# Designing a minibinder for a Colwelliaceae Lon N-terminal domain-containing protein

A surface that mixes nonpolar side chains, charges and exposed backbone poses a chemical problem: a binder has to cover the greasy parts without leaving polar groups stripped of water and unpaired. This site, on a Lon N-terminal domain-containing protein from Colwelliaceae, spreads such a mixture over strands and a neighboring helix. The starting design, a 63-residue minibinder, meets it with side chains from four strands.

Target sequence: MNIPVFPLPIYLLPGGITRLRIFEQRYLNMVKNARNTDGFVISLYRADKSEYVGRWGSWVEIIDFQLGQDNVLVIDVKCNELVLIDDFQRNDENLLLARKQSMQHWPETKHTDETRIFSEQLKRFFSANSDLNELYKQEFVDQPNWVCARWLELFPISIEDKNHFAEAQSVDDAIEFLTAVIIDEKRIEKYL

Starting design: MIKQHASLIYIEDGKRYLQEQTLTFDGDDISLLTKIYRLNDKNEKTLVEISYLGPDESYTIHF

Modelled complex:
Amino acid sequence: MNIPVFPLPIYLLPGGITRLRIFEQRYLNMVKNARNTDGFVISLYRADKSEYVGRWGSWVEIIDFQLGQDNVLVIDVKCNELVLIDDFQRNDENLLLARKQSMQHWPETKHTDETRIFSEQLKRFFSANSDLNELYKQEFVDQPNWVCARWLELFPISIEDKNHFAEAQSVDDAIEFLTAVIIDEKRIEKYL
Amino acid sequence: MIKQHASLIYIEDGKRYLQEQTLTFDGDDISLLTKIYRLNDKNEKTLVEISYLGPDESYTIHF
């Protein structure tokens, strides 16, 4: 019931992958003591507020380990689900723990003409960015929800919009936003 | 000594691979063993690479 929470300024939606450098002992111990099926939750926080944002988080699985030249542990983590988190407490190592509950995200959707354009542009962006190619060793460009989520993670959107697009009924709003940004450049100004 | 595991299936040049990793904690020492398998259409695996990164040495073996 209690799961480790890692507050980070990282926005990660289902299917998203991010790379974390693990240098603090409490997070090294989190990895050391983790069961692979339980994972941990990344909680998006606002660095300018010096506090975490704790209503929802990205429940992640470790999919890749690396050791750097300085013997620093690097992990790749994939968000499988979003979860609601509450009932925060800290253990003896000052590791944040929370209770998690299942959270629905976007229902499965079919491609439209707009989301096919998003897919084609995303493939080009990934091809031009070797770090993303290395991180996403399998791309799901035939899934509109996966494509939209990847774009939302890339754009510098407000915390209010990030929270909105984590809600289950926001996929149409996400498509509308991405249409304005990716297809109709004249409308991008009202979102930035 | 404590071990943690990760696995990942990926596609490279139209071929499917399974990467299996074991991260080992032994006191202050951390080491990483990585095995890469080629997968056929029946998900049967064939080992194609072993790599090891440790405190004092590292190596890679290709098959």

All structures and effects on binding described here are computed rather than measured. Each step edits the reference, meaning the best design so far, and is compared with it.

## 1. Gln21Lys

Gln21, on the binder's second strand, hydrogen-bonds to target Asp64 and to the backbone of target Phe65, against which it also rests. With lysine here, the design is predicted to bind more tightly and becomes the reference. Lys21 keeps the backbone hydrogen bond and forms a salt bridge with Asp64, the likely source of the gain.

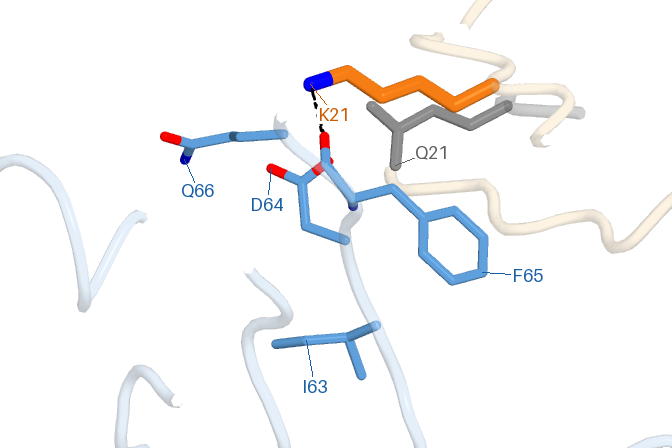
Gln21Lys, with the old side chain in gray, the new one in orange, and target Ile63, Asp64, Phe65 and Gln66 in blue. Here and below, any dashes link polar atoms that lie close in one sampled model; the text goes by what most predictions agree on, which may be fewer bonds.

## 2. Ala6Val

Ala6, on the binder's first strand, lies against target Ile63 and Phe65. The valine variant ranks about the same, so the reference keeps alanine. Val6 also reaches target Ile62 and Asp64, but other contacts lapse, including binder Gln19's hydrogen bond to Asp64. The gains and losses may cancel.

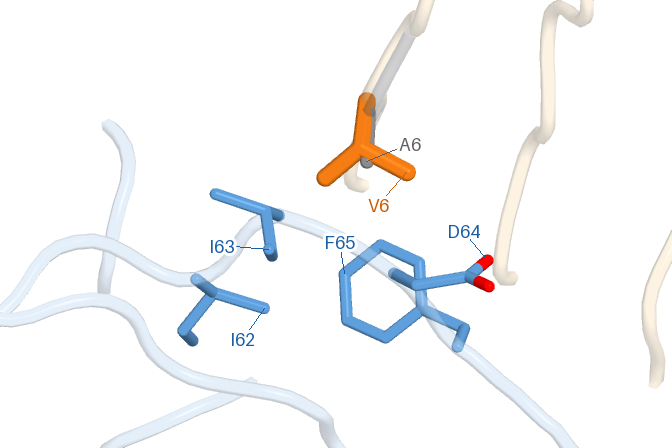
Ala6Val beside target Ile62, Ile63, Asp64 and Phe65.

## 3. Leu23His

Binder Leu23 extends from the second strand onto target Phe65 and Leu73. Histidine makes this a far poorer predicted binder and is not kept. The variant cannot be placed reliably on the target, so its contacts are unknown. A polar ring is probably costly to bury between two hydrophobic side chains.

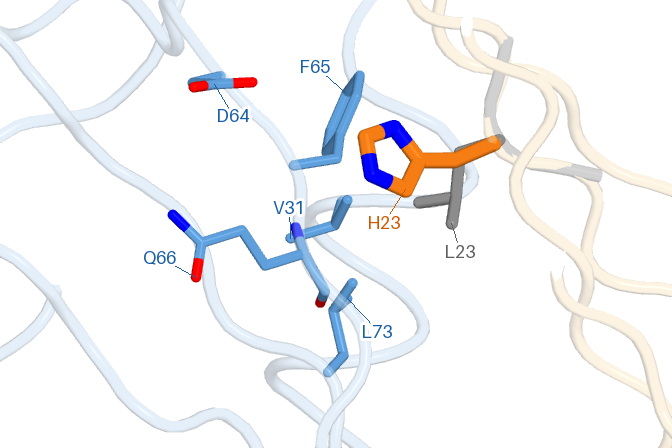
Leu23His overlaid on the reference pose, near target Val31, Phe65 and Leu73.

## 4. Ile2Glu, Gln4Glu, Leu8Arg and Ile30Val

On the binder's first strand, Ile2 and Gln4 touch target Lys32, with Gln4 also bonding to its backbone, while Leu8 meets target Asp64 and Lys137. Binder Ile30, on the third strand, touches target Leu67. The combination ranks far lower and is dropped. No dependable pose emerges. Glutamate cannot donate glutamine's hydrogen bond, and arginine may repel Lys137, but no single edit can be blamed.

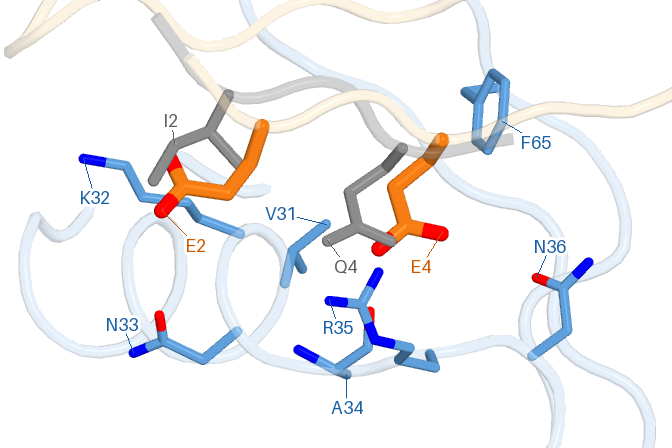
Gln4Glu and Ile2Glu, with target Val31 through Asn36 and Phe65.

## 5. Tyr10Gln, Phe25Asp, Ser31Ile and Leu32Ile

Binder Tyr10 leans on target Lys137, and binder Phe25 on Val31 and Lys32 of the target helix. On the binder's third strand, Ser31 grazes target Leu67, while Leu32 spans target Phe65, Gln66 and Leu67. Together the edits are predicted to destabilize the complex greatly, and the reference stands. The binding geometry becomes uncertain. Putting a carboxylate against nonpolar surface at position 25 is one plausible cause among several.

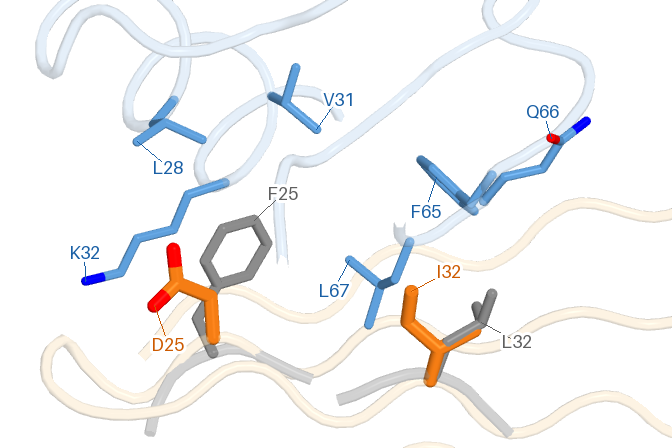
Leu32Ile and Phe25Asp overlaid on the reference pose, with target Val31, Lys32, Phe65 and Leu67.

## 6. Lys3Glu, Ala6Val, Gln19Arg and Phe25Trp

In the binder, Lys3 has no lasting target contact, Ala6 touches target Ile63 and Phe65, Gln19 hydrogen-bonds to target Asp64, and Phe25 meets target Val31 and Lys32. The result is a better predicted binder, and all four edits carry forward.

Trp25 keeps phenylalanine's partners and extends to target Leu28 and Leu73. Arg19 forms a salt bridge with Asp64, though near the like charge of target Lys137. Val6 keeps alanine's partners, and Glu3 only brushes target Arg35. Broader nonpolar burial and charge pairing probably outweigh the losses, which include binder Gln4's bond to the Lys32 backbone, but this step cannot apportion the credit.

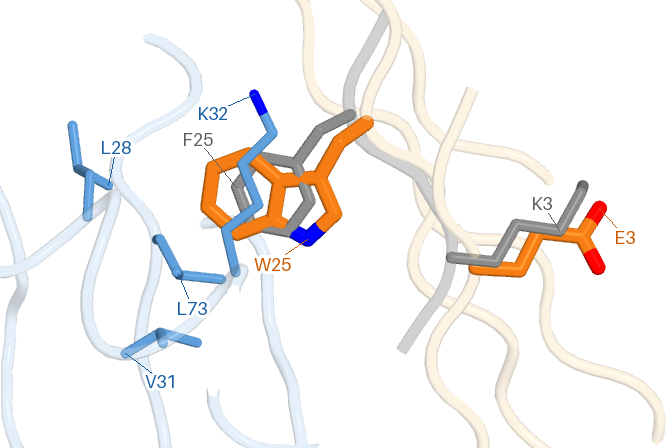
Phe25Trp and Lys3Glu, with target Leu28, Val31, Lys32 and Leu73.

## 7. His5Tyr, Val6Thr, Trp25Phe and Val48Ile

Binder His5 and Val48 make no persistent contact with the target. Val6 sits on target Ile63 and Phe65, and Trp25 covers target Leu28, Val31, Lys32 and Leu73. This variant is predicted to bind more weakly and is set aside. Phe25 no longer reaches either leucine, and Thr6 brings a hydroxyl to a largely nonpolar spot; either could contribute. Tyr5 only skims Phe65, and Ile48 stays off the interface.

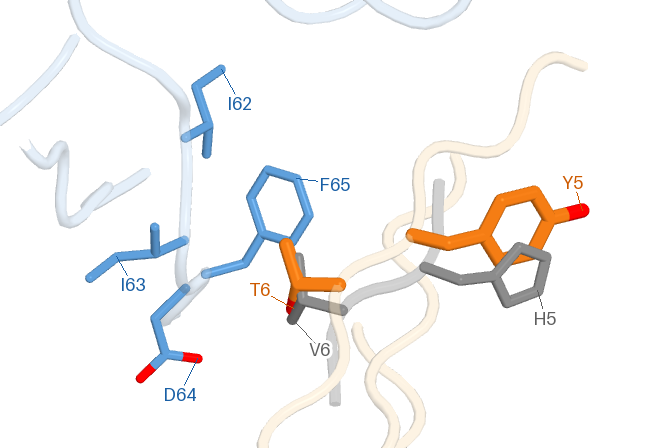
Val6Thr and His5Tyr alongside target Ile62 through Phe65.

## 8. Trp25Glu

Binder Trp25, which links the target helix to target Leu73, now changes alone. Glutamate ranks far lower, so tryptophan stays. Glu25 touches only target Lys32 and makes no salt bridge with it. The likely cost is uncovering target Leu28, Val31 and Leu73, a loss that an opposite charge nearby does not seem to repay.

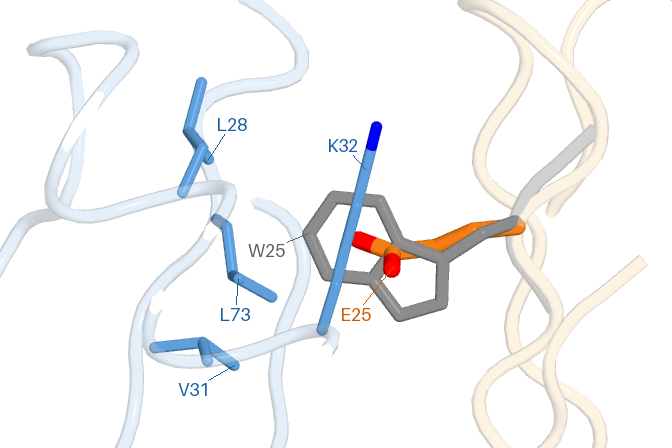
Trp25Glu among target Leu28, Val31, Lys32 and Leu73.

## 9. Lys21Leu

Binder Lys21 pairs with target Asp64 and bonds to the backbone of target Phe65. Leucine is predicted to destabilize the complex severely and is discarded. There is no trustworthy pose to inspect, but a hydrocarbon side chain can supply neither polar interaction, which probably explains the drop.

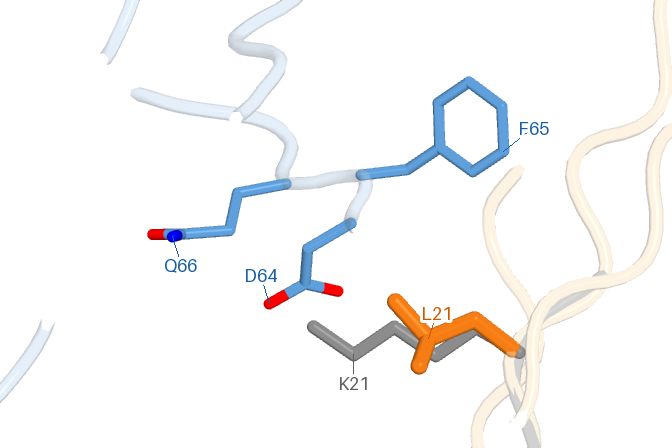
Lys21Leu superimposed on the reference pose, beside target Asp64, Phe65 and Gln66.

## 10. Gln4Asp

In the current reference, binder Gln4 hydrogen-bonds to the backbone of target Val31 and touches target Lys32 and Phe65. Aspartate gives a poorer predicted binder, so glutamine remains. Asp4 gains a salt bridge with target Arg35 and still meets Phe65, but loses the backbone bond and the Lys32 contact. A new ion pair appears to be worth less here than glutamine's reach and hydrogen-bond donor.

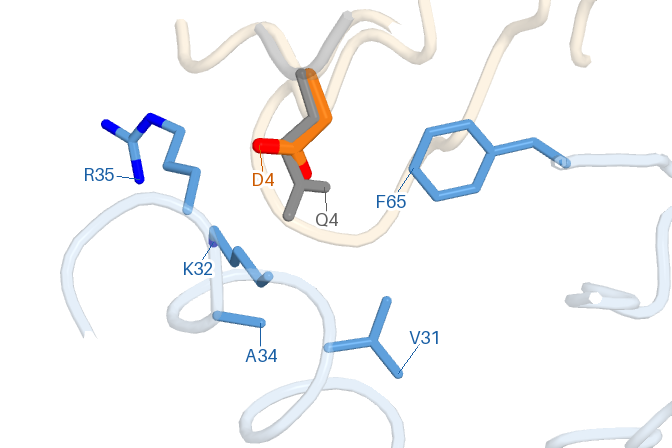
Gln4Asp with target Val31, Lys32, Arg35 and Phe65.

## 11. Leu53Ile

Leu53, on the binder's fourth strand, rests against target Leu67. Its isomer is predicted to stabilize the complex, and Ile53 joins the reference. Its partner is still Leu67, so the contacts do not explain the gain. Beta-branched residues generally suit strands, which may play a part.

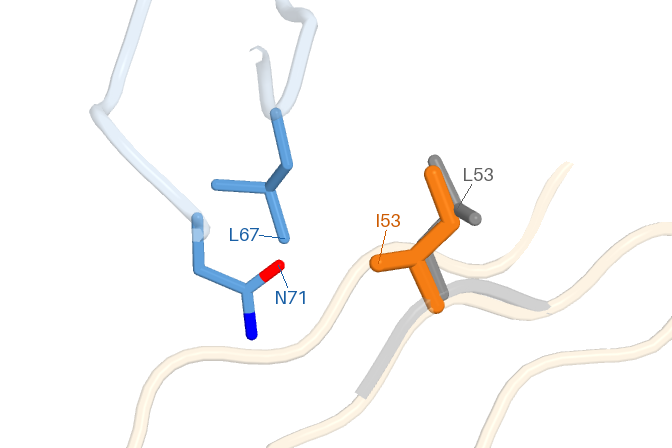
Leu53Ile near target Leu67 and Asn71.

## 12. Ile2Thr, Gln4Met, Leu23Val and Trp25His

Binder Ile2, Gln4 and Trp25 all touch the target helix at Lys32, while binder Leu23 covers target Phe65 and Leu73. The edited design is predicted to bind far more weakly and goes no further. Its placement is unresolved. Smaller side chains at 23 and 25 may leave nonpolar surface bare, and methionine lacks glutamine's donor group, but these effects cannot be separated.

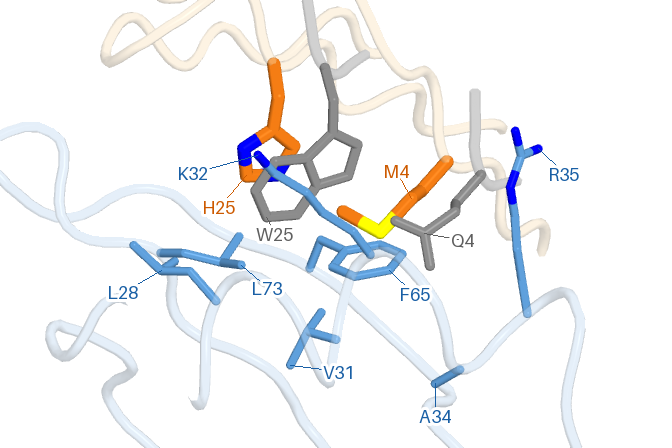
Gln4Met and Trp25His, with target Leu28, Val31, Lys32, Phe65 and Leu73.

## 13. Trp25Val

Valine replaces the binder's indole ring over target Leu28, Val31, Lys32 and Leu73. The design ranks much lower, leaving the reference unchanged. Val25 reaches only Lys32, just as glutamate does in step 8. Since a nonpolar and a charged replacement lose the same contacts, this position seems to need size as well as hydrophobicity.

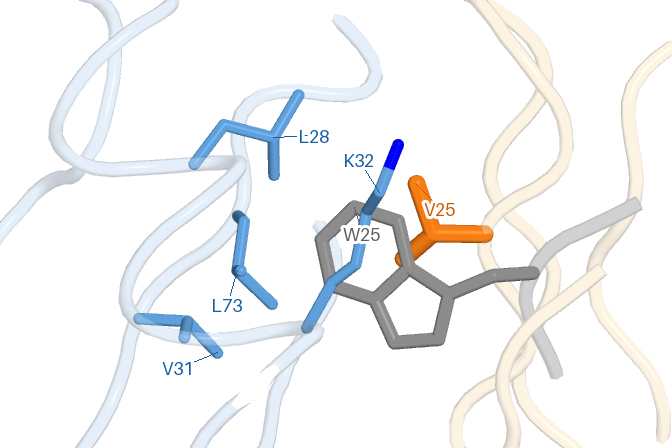
Trp25Val with target Leu28, Val31, Lys32 and Leu73.

## 14. Gln4Met, Arg19Lys, Leu23Phe and Ile30Ala

On the binder side, Gln4 bonds to the target Val31 backbone, Arg19 pairs with target Asp64, Leu23 lies on target Phe65 and Leu73, and Ile30 meets target Leu67. A far poorer predicted binder results, and none of the edits is retained. Without a credible pose, explanations are tentative: phenylalanine may crowd leucine's space, alanine may fall short of Leu67, and methionine gives up the backbone bond.

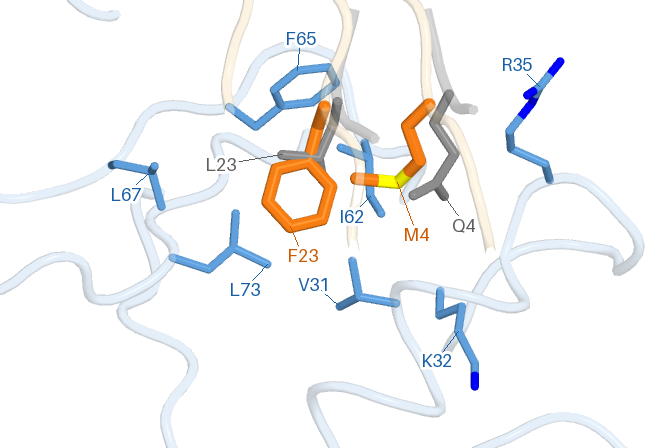
Gln4Met and Leu23Phe near target Val31, Lys32, Phe65 and Leu73.

## 15. Lys21Met

Methionine takes the place of binder Lys21, the partner of target Asp64 and the target Phe65 backbone. The variant is predicted to bind much more weakly, so lysine is retained. No clear binding arrangement is found. Methionine is long and flexible like lysine but has no ammonium group. Together with glutamine and leucine, it suggests that hydrogen bonding matters greatly here and that positive charge adds to it.

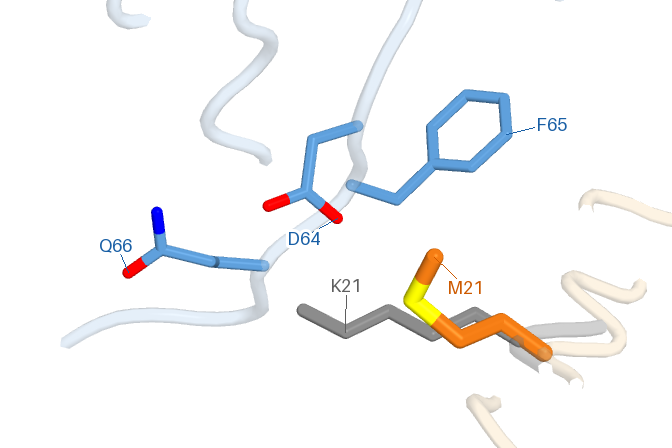
Lys21Met overlaid on the reference pose, with target Asp64, Phe65 and Gln66.

## 16. Ile2Lys, Val6Ala, Trp25Phe and Ile53Leu

Binder Ile2 touches target Lys32. The other edits restore starting residues where Val6 meets target Ile63 and Phe65, Trp25 covers the target helix and Leu73, and Ile53 meets target Leu67. This set ranks far lower and is not adopted. Lys2 adds a hydrogen bond to target Asn33, but Ala6 loses Ile63 and Phe25 loses target Leu28 and Leu73; Leu53 still touches Leu67. Thinner nonpolar coverage is a likely cause, perhaps compounded by placing a positive charge beside Lys32.

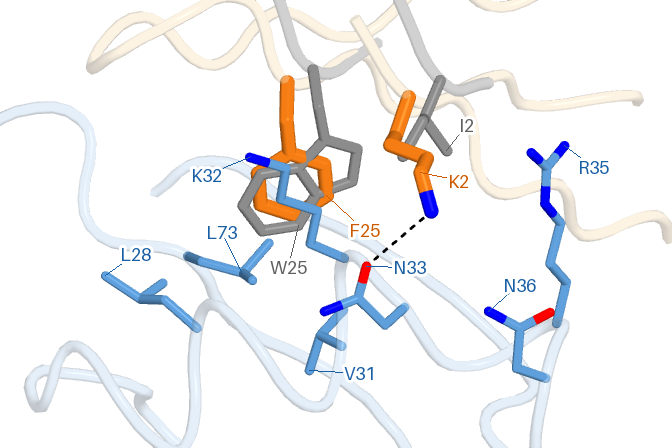
Trp25Phe and Ile2Lys, with target Leu28, Val31, Lys32, Asn33 and Leu73.

## 17. Ile2Leu, Arg19Lys, Lys21Leu and Ile30Val

Binder Arg19 and Lys21 both pair with target Asp64, while binder Ile2 and Ile30 touch target Lys32 and Leu67, respectively. These edits are predicted to destabilize the complex sharply, and the reference holds. The pose is too uncertain to read. Lys21Leu alone causes a large drop in step 9 and could account for this one, so little can be concluded about the three conservative edits.

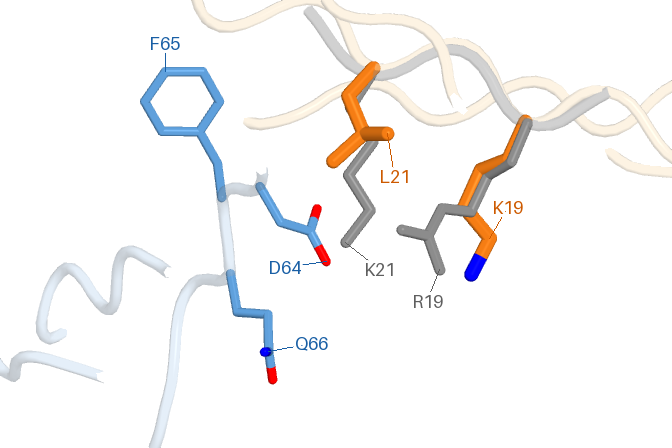
Lys21Leu and Arg19Lys superimposed on the reference pose, beside target Asp64, Phe65 and Gln66.

## The best design

The reference established in step 11 is the best design overall and ranks far higher than the start. It carries Lys3Glu, Ala6Val, Gln19Arg, Gln21Lys, Phe25Trp and Leu53Ile, and its interface is predicted with confidence.

Final sequence: MIEQHVSLIYIEDGKRYLREKTLTWDGDDISLLTKIYRLNDKNEKTLVEISYIGPDESYTIHF

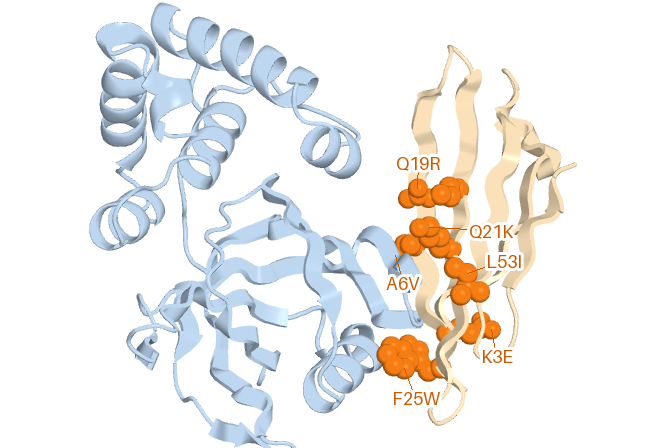
The whole final complex, with the target in pale blue, the binder in pale orange, and side chains that differ from the start as orange spheres.

## What this target wants from a binder

The predictions favor broad nonpolar coverage with well-placed hydrogen-bond donors. At binder position 21 they favor lysine, which engages both target Asp64 and the Phe65 backbone. Binder Arg19 also pairs with Asp64, although its contribution is never isolated. At position 4, glutamine bonding to the target helix backbone is preferred over aspartate pairing with target Arg35.

For the hydrophobic surface, the predictions favor a large aromatic at position 25, where tryptophan spans target Leu28, Val31, Lys32 and Leu73, and leucine at 23, against target Phe65 and Leu73. Binder Ile30, Leu32 and Ile53 gather around target Leu67, with isoleucine preferred to leucine at 53. Position 6 accepts alanine or valine.

The changes to avoid, by the same predictions, are nonpolar residues at 21, histidine at 23, and small or acidic residues at 25. Positions 2, 8, 10, 30 and 32 change only alongside other edits, so their individual preferences remain open.